Swapping residues in a nanobody against photosystem I subunit IV

The target is photosystem I reaction center subunit IV from Prochlorococcus marinus.

Target sequence: MAIARGDFVRIKRPESYWYNEIGKVASIDKTGIKYNCTVRFDKCNYAGISGTAEGATTNMFAESELEKA

Starting nanobody, numbered sequentially: EVQLLESGGGEVQPGGSLRLSCAASGFTFSINMMSWYRQAPGKQREWVSTIKSDGAIRYAESVKGRFTISRDNAKNTLYLQMSSLRAEDTAVYYCAKHSLLPYGSGGPYREEFYWGQGTLVTVKP

In silico complex, binder last:
Amino acid sequence: MAIARGDFVRIKRPESYWYNEIGKVASIDKTGIKYNCTVRFDKCNYAGISGTAEGATTNMFAESELEKA
Amino acid sequence: EVQLLESGGGEVQPGGSLRLSCAASGFTFSINMMSWYRQAPGKQREWVSTIKSDGAIRYAESVKGRFTISRDNAKNTLYLQMSSLRAEDTAVYYCAKHSLLPYGSGGPYREEFYWGQGTLVTVKP
Repeated sequence: MAIARGDFVRIKRPESYWYNEIGKVASIDKTGIKYNCTVRFDKCNYAGISGTAEGATTNMFAESELEKA
Repeated sequence: EVQLLESGGGEVQPGGSLRLSCAASGFTFSINMMSWYRQAPGKQREWVSTIKSDGAIRYAESVKGRFTISRDNAKNTLYLQMSSLRAEDTAVYYCAKHSLLPYGSGGPYREEFYWGQGTLVTVKP
């Protein structure tokens, strides 16, 4: 079944900080971009690029990198 | 600049143990996800283990129960304790730092790794 807004999904991008974490689909962009699914997570402790404690709580993924939970 | 310097490799008998270290500099170690990878001759580099900044740990099935990843944030050092070593564990072991690189305003982010030079582990036949 297709991924839809509001779905809970498991991240299958192997190199991802969020690999096997479950997030909620916040939006799906339909303009043809590859990483069109915005997923929101409870954890936000990835500050390695920003150098700040805020980190990242969302990222964008391709539908092929998501498994419906 | 990011620097990762692995050490502790060497020759060992089957069933033996080794402890690998990776000295890190040029970034805030304590908030970064760190991993070990390995590459056997003629094979693709493969994931071994990951430790996140919050302490969450993952292992490849092939090493689960035999390898232990840990970190010492005060020393900016990543460790891999290897035990019950087998011939198939022979490889160059790489320390890896995860990075979340911005891809334009607001994402997506590219998730990439910085790599060390590697340290060779040889398990004798």

All structures and binding effects here are computed estimates that experiments would have to confirm.

The first candidate swaps H to N at position 98 in the binder's CDR3, and predicted affinity is lower. H98 lies against target Y46 and hydrogen-bonds to it through both backbone and side chain. The smaller asparagine may fit less well in this setting, but the variant has no reliable pose to inspect.

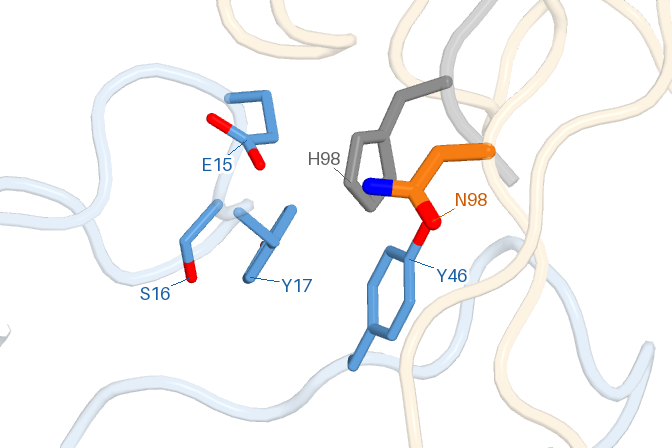
H to N at position 98, with the old side chain gray, the new one orange, and target E15, S16, Y17 and Y46 blue. The close-ups each come from a single predicted structure, whose polar contacts are dashed; the description keeps to bonds found in a majority of the models.

Combining I to T at position 57, S to G at 99, L to G at 101 and S to G at 105 gives a poorer predicted binder. Originally, S99's backbone hydrogen-bonds to target Y46 and L101 grazes target I49. The new arrangement is uncertain, though three added glycines could make CDR3 too flexible.

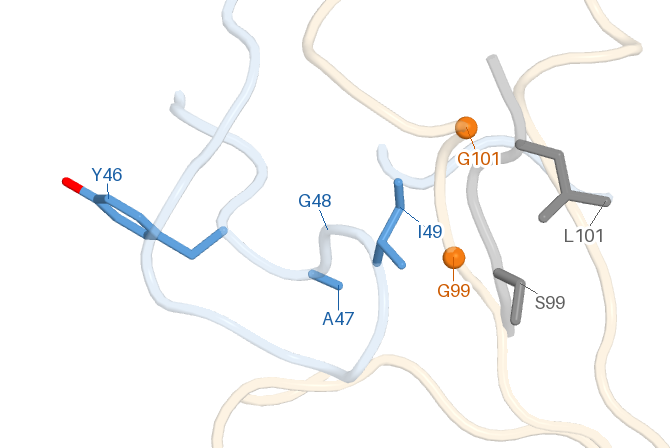
S to G at position 99 and L to G at 101, near target Y46 and I49.

With I to H at position 31, D to Q at 54, R to I at 58 and P to M at 108, predicted affinity is lower. These swaps put existing packing at risk: I31 on target A47 and G48, R58 on target Y19, and P108 on target M60. No dependable pose shows which matters.

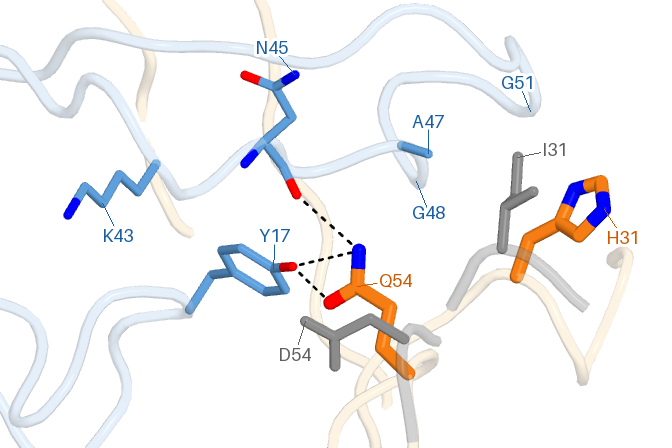
I to H at position 31 and D to Q at 54, near target N45, A47 and G48.

Swapping M to I at position 33 and L to K at 100 makes a poorer predicted binder. M33 rests on target Y17, and L100 on target W18, Y46 and I49. The new contacts are unclear, but burying a charged lysine in that hydrophobic patch is probably costly.

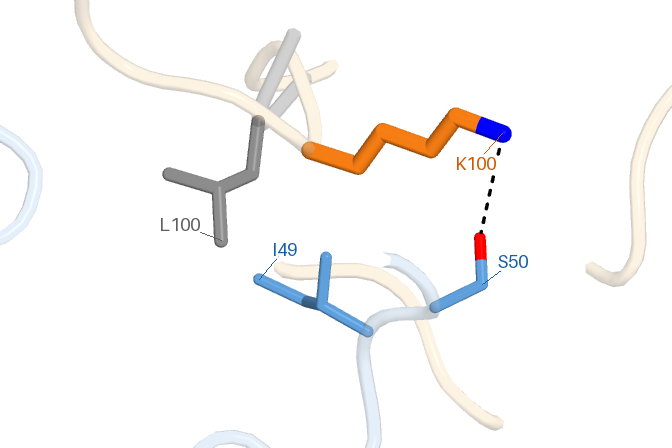
L to K at position 100, with the binders superimposed beside target I49 and S50.

Pairing A to T at position 56 with S to A at 99 gives higher predicted affinity, and this becomes the working design. Binder position 56 has no lasting contact before or after, while position 99 trades its backbone hydrogen bond to target Y46 for a light touch. Binder Y109 gains packing on target A56, which may help, but neither swap can be credited alone.

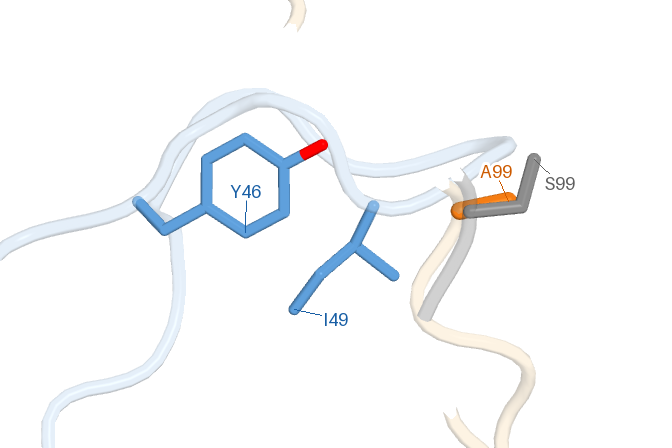
S to A at position 99, beside target Y46 and I49.

H to N at position 98, now with G to S at 106, yields a poorer predicted binder. G106 has no regular target partner, so disturbing H98's hold on target Y46 is the likelier cause, although the complex cannot be modelled with confidence.

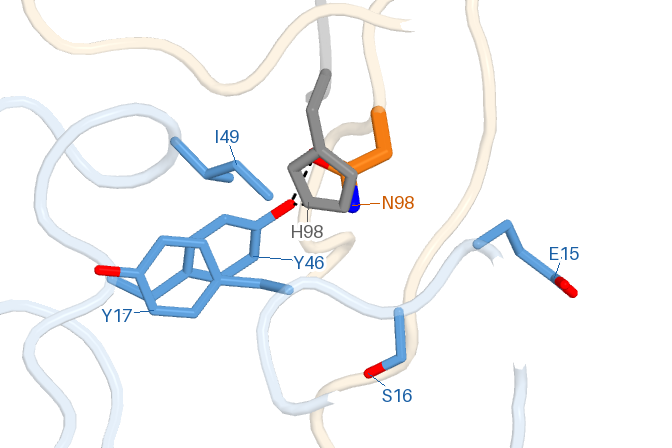
H to N at position 98, near target Y17, Y46 and I49.

After K to Y at position 52 and E to I at 111, predicted affinity is far lower. Both original residues hydrogen-bond to target Y17's backbone, and E111 also forms a salt bridge with target R13 and a hydrogen bond to target S16. The new pose is uncertain, but isoleucine's side chain cannot supply those polar interactions.

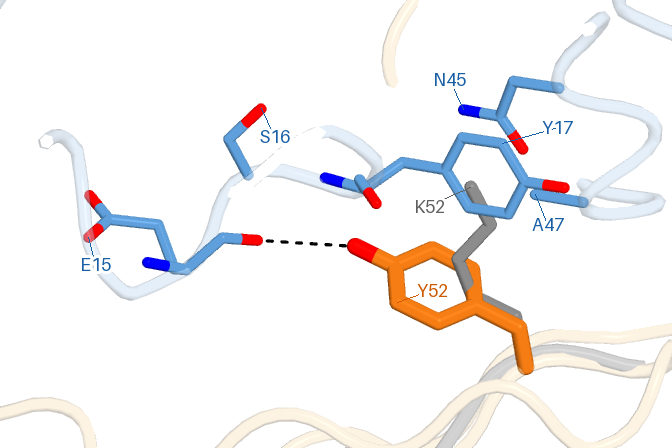
K to Y at position 52, with the binders superimposed near target S16 and Y17.

The next candidate combines H to N at position 98, P to A at 108, E to Y at 112 and F to N at 113. It is a better predicted binder, and all four swaps carry forward. N98 keeps the histidine's interactions with target Y46, A108 still meets target M60, and position 112 stays out of steady contact.

Position 113 lets go of target E15, while the binder's framework W47 settles against target P14 and E15. Binder Y103 gains a hydrogen bond to target Y35's backbone, and Y109 loses target A56 and N59. Since N98 fared poorly earlier, its effect seems to depend on the accompanying swaps.

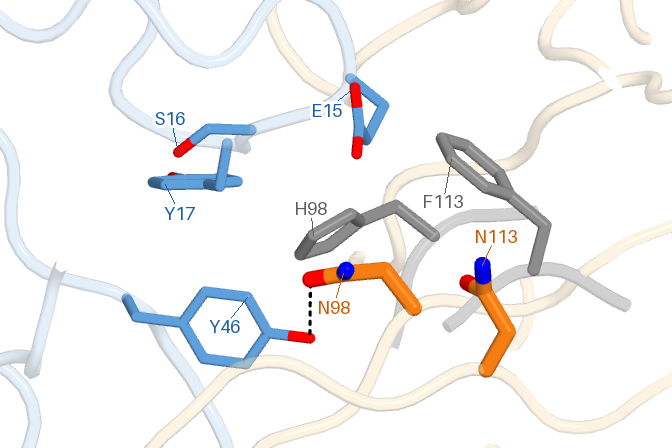
H to N at position 98 and F to N at 113, near target E15 and Y46.

On its own, G to S at position 106 gives slightly higher predicted affinity and joins the working design. Neither residue holds the target, but binder R110 gains a hydrogen bond to target Y35. Serine may help by restricting the loop's movement.

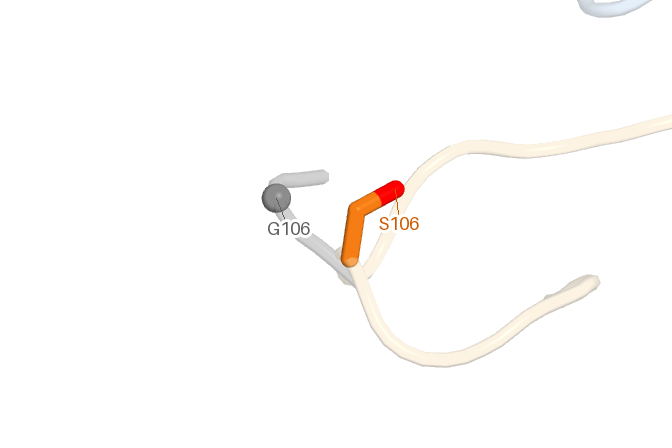
G to S at position 106, with no target residue close enough to draw.

Predicted affinity is lower with F to L at position 29 in CDR1. Neither residue engages the target, yet binder N98, L100 and Y103 lose packing on target Y46, I49 and I33 respectively, while other contacts form. The phenylalanine may support the loops from within the nanobody.

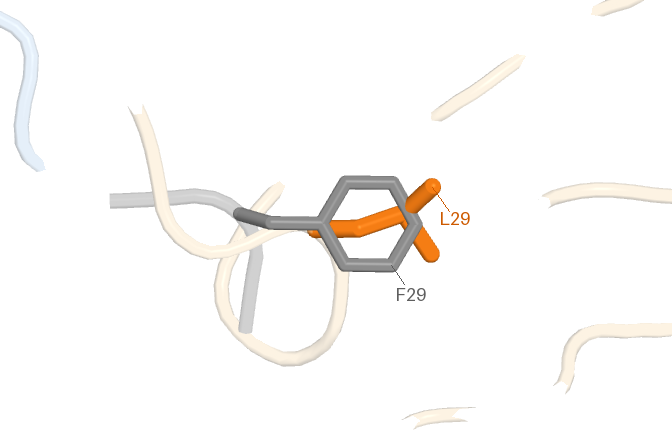
F to L at position 29, with no target residue nearby.

A much poorer predicted binder results from N to V at position 98, L to Y at 100, Y to M at 103 and R to V at 110. N98 and L100 hold target Y46, while Y103 and R110 hold target Y35. No trustworthy pose emerges, but altering both patches probably sacrifices hydrogen bonds and shape fit together.

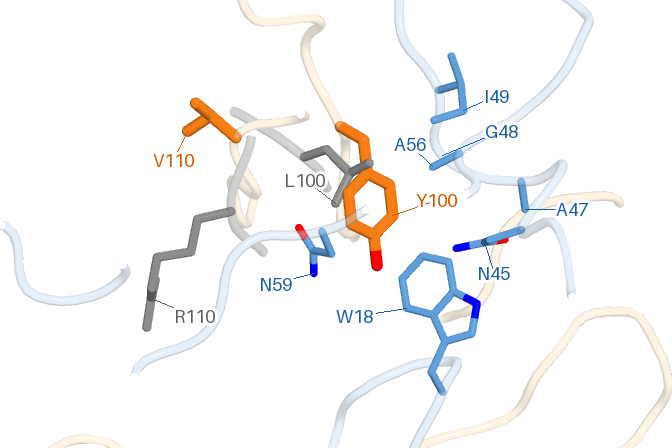
L to Y at position 100 and R to V at 110, near target W18, I49 and N59.

With R to S at position 58, A to W at 108, R to W at 110 and E to Y at 111, predicted affinity is much lower. The old residues reach target P14, M60, Y35 and R13 respectively. Their replacements cannot be placed reliably, but tyrosine lacks E111's charge for the salt bridge, and three large aromatics may crowd CDR3.

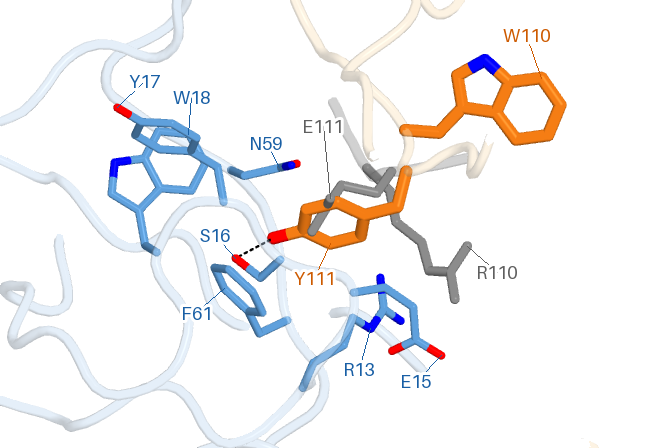
E to Y at position 111 and R to W at 110, near target R13, S16 and W18.

Changing I to W at position 31 produces a poorer predicted binder. Isoleucine only brushes target A47 and G48, whereas tryptophan presses against G48. Binder M33 takes up contact with target Y46, but binder N98 loses its hydrogen bonds and packing there. The extra bulk appears to displace a more valuable interaction.

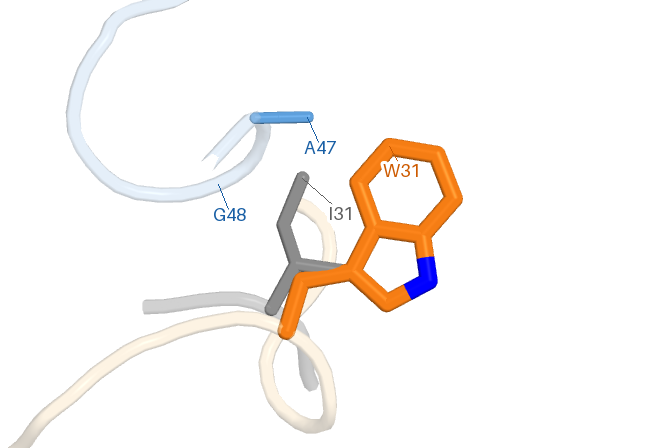
I to W at position 31, beside target A47 and G48.

Together, R to K at position 58, A to L at 99, Y to W at 103 and Y to L at 109 leave predicted affinity far lower. K58 still meets target Y19, L99 reaches target S50, and L109 keeps the backbone pairing with target M60. However, W103 lacks the tyrosine's hydrogen bonds to the backbone of target K34 and Y35, and the binder shifts, separating its N98 from target Y46. Those losses plausibly outweigh a salt bridge gained between binder K52 and target E21.

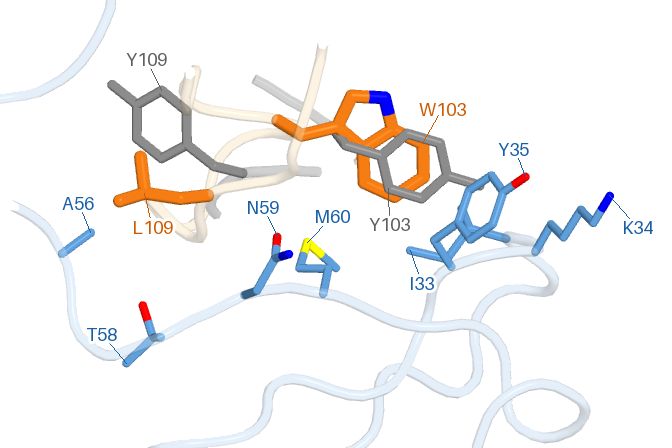
Y to W at position 103 and Y to L at 109, near target I33, Y35 and M60.

Swapping L to I at position 101 makes a better predicted binder, which becomes the working design. Neither side chain stays in contact with the target, and binder R110 loses its hydrogen bond to target Y35. The contacts do not explain this gain.

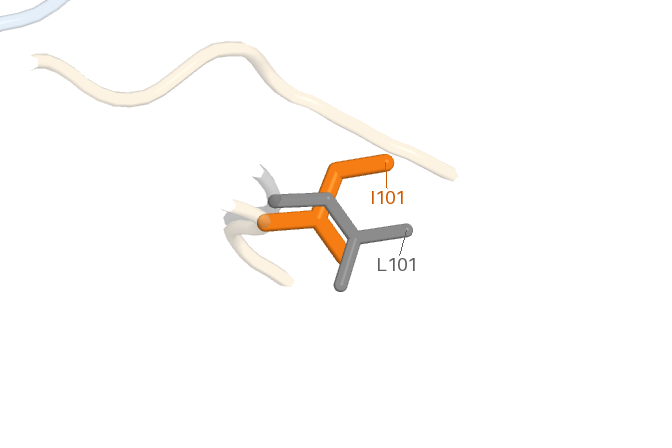
L to I at position 101, with no target residue in range.

For L to I at position 100, predicted affinity is lower. Isoleucine retains target W18 and Y46 but misses I49, and binder A99 loses its backbone hydrogen bond to target Y46. Branching closer to the backbone seems to suit this patch less well, despite similar hydrophobicity.

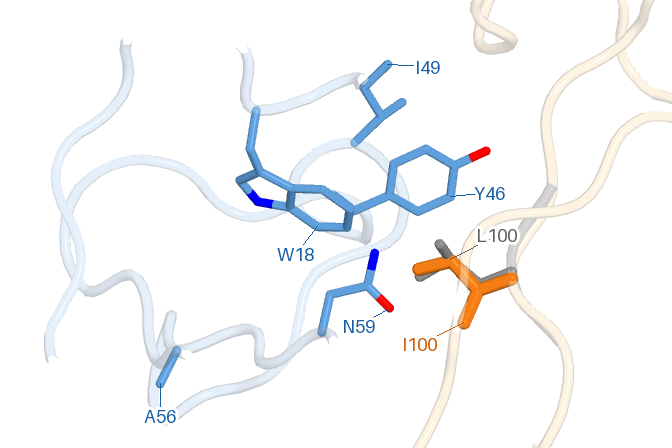
L to I at position 100, beside target W18, Y46 and I49.

I to N at position 31 leaves predicted affinity about unchanged, and the working design keeps isoleucine. Both residues merely skim target A47 and G48, suggesting that polarity matters little here at this size.

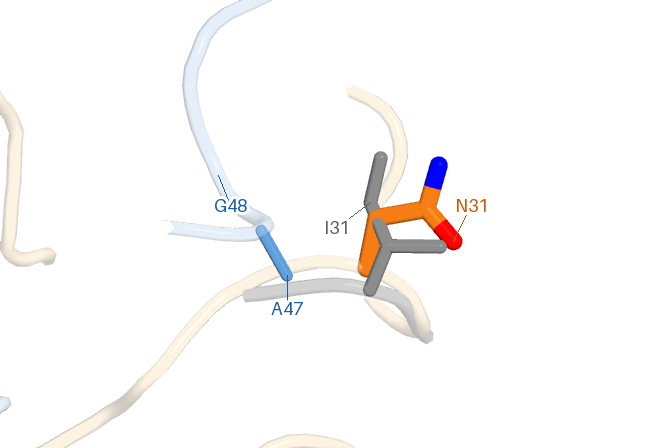
I to N at position 31, beside target A47 and G48.

The candidate with I to Y at position 31, N to S at 32, K to M at 52 and Y to I at 103 is a far poorer predicted binder. K52 and Y103 hydrogen-bond to the target backbone at Y17 and Y35, which their replacements' side chains cannot readily do. Bulk at position 31 may add to the cost, though the pose is too uncertain to tell.

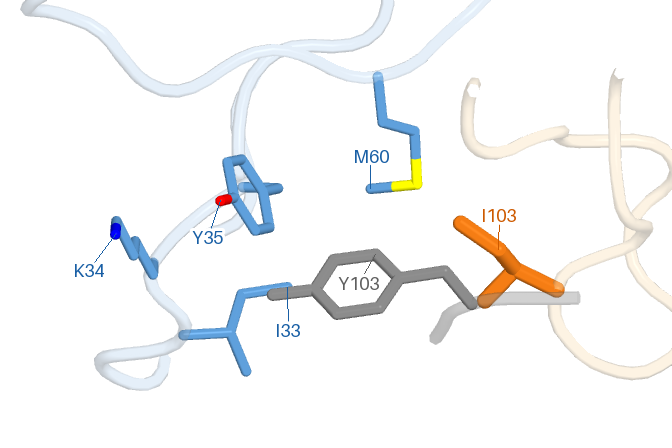
Y to I at position 103, near target I33, K34, Y35 and M60.

The best design overall carries T56, N98, A99, I101, S106, A108, Y112 and N113. It is a far better predicted binder than the starting nanobody, with moderate confidence in the modelled interface.

Final sequence: EVQLLESGGGEVQPGGSLRLSCAASGFTFSINMMSWYRQAPGKQREWVSTIKSDGTIRYAESVKGRFTISRDNAKNTLYLQMSSLRAEDTAVYYCAKNALIPYGSSGAYREYNYWGQGTLVTVKP

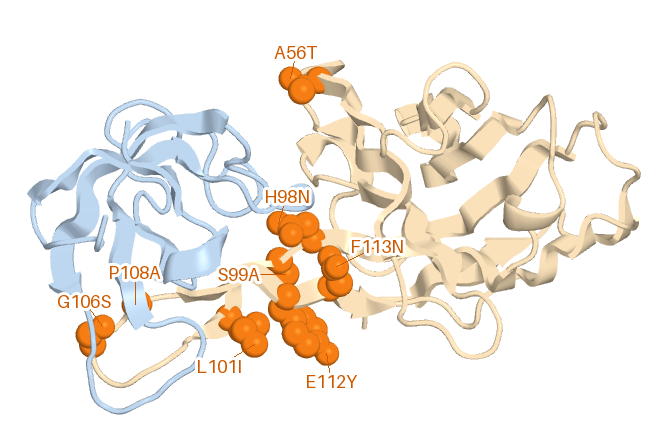
The final complex, with the target pale blue, the binder pale orange and changed side chains as orange spheres.

The predictions favor an interface carried mainly by CDR3. Leucine at binder position 100 fits target W18, Y46 and I49, while a hydrogen-bonding residue at 98, histidine or asparagine depending on context, holds Y46. Glutamate at 111 complements target R13 and S16, and tyrosine at 103 both packs against and hydrogen-bonds to target Y35. A compact residue at 108 and the backbone of 109 meet target M60. Outside CDR3, binder M33 and W47 add hydrophobic packing, and K52 and R58 provide long hydrogen-bond donors for the target backbone from P14 to Y17. Apart from positions 98 and 100, these preferences rest on contacts and combined swaps.

The predictions argue against bulk at binder position 31, charge or altered branching at 100, shrinking F29, loading CDR3 with glycine, and any new contact that costs the hold on target Y46.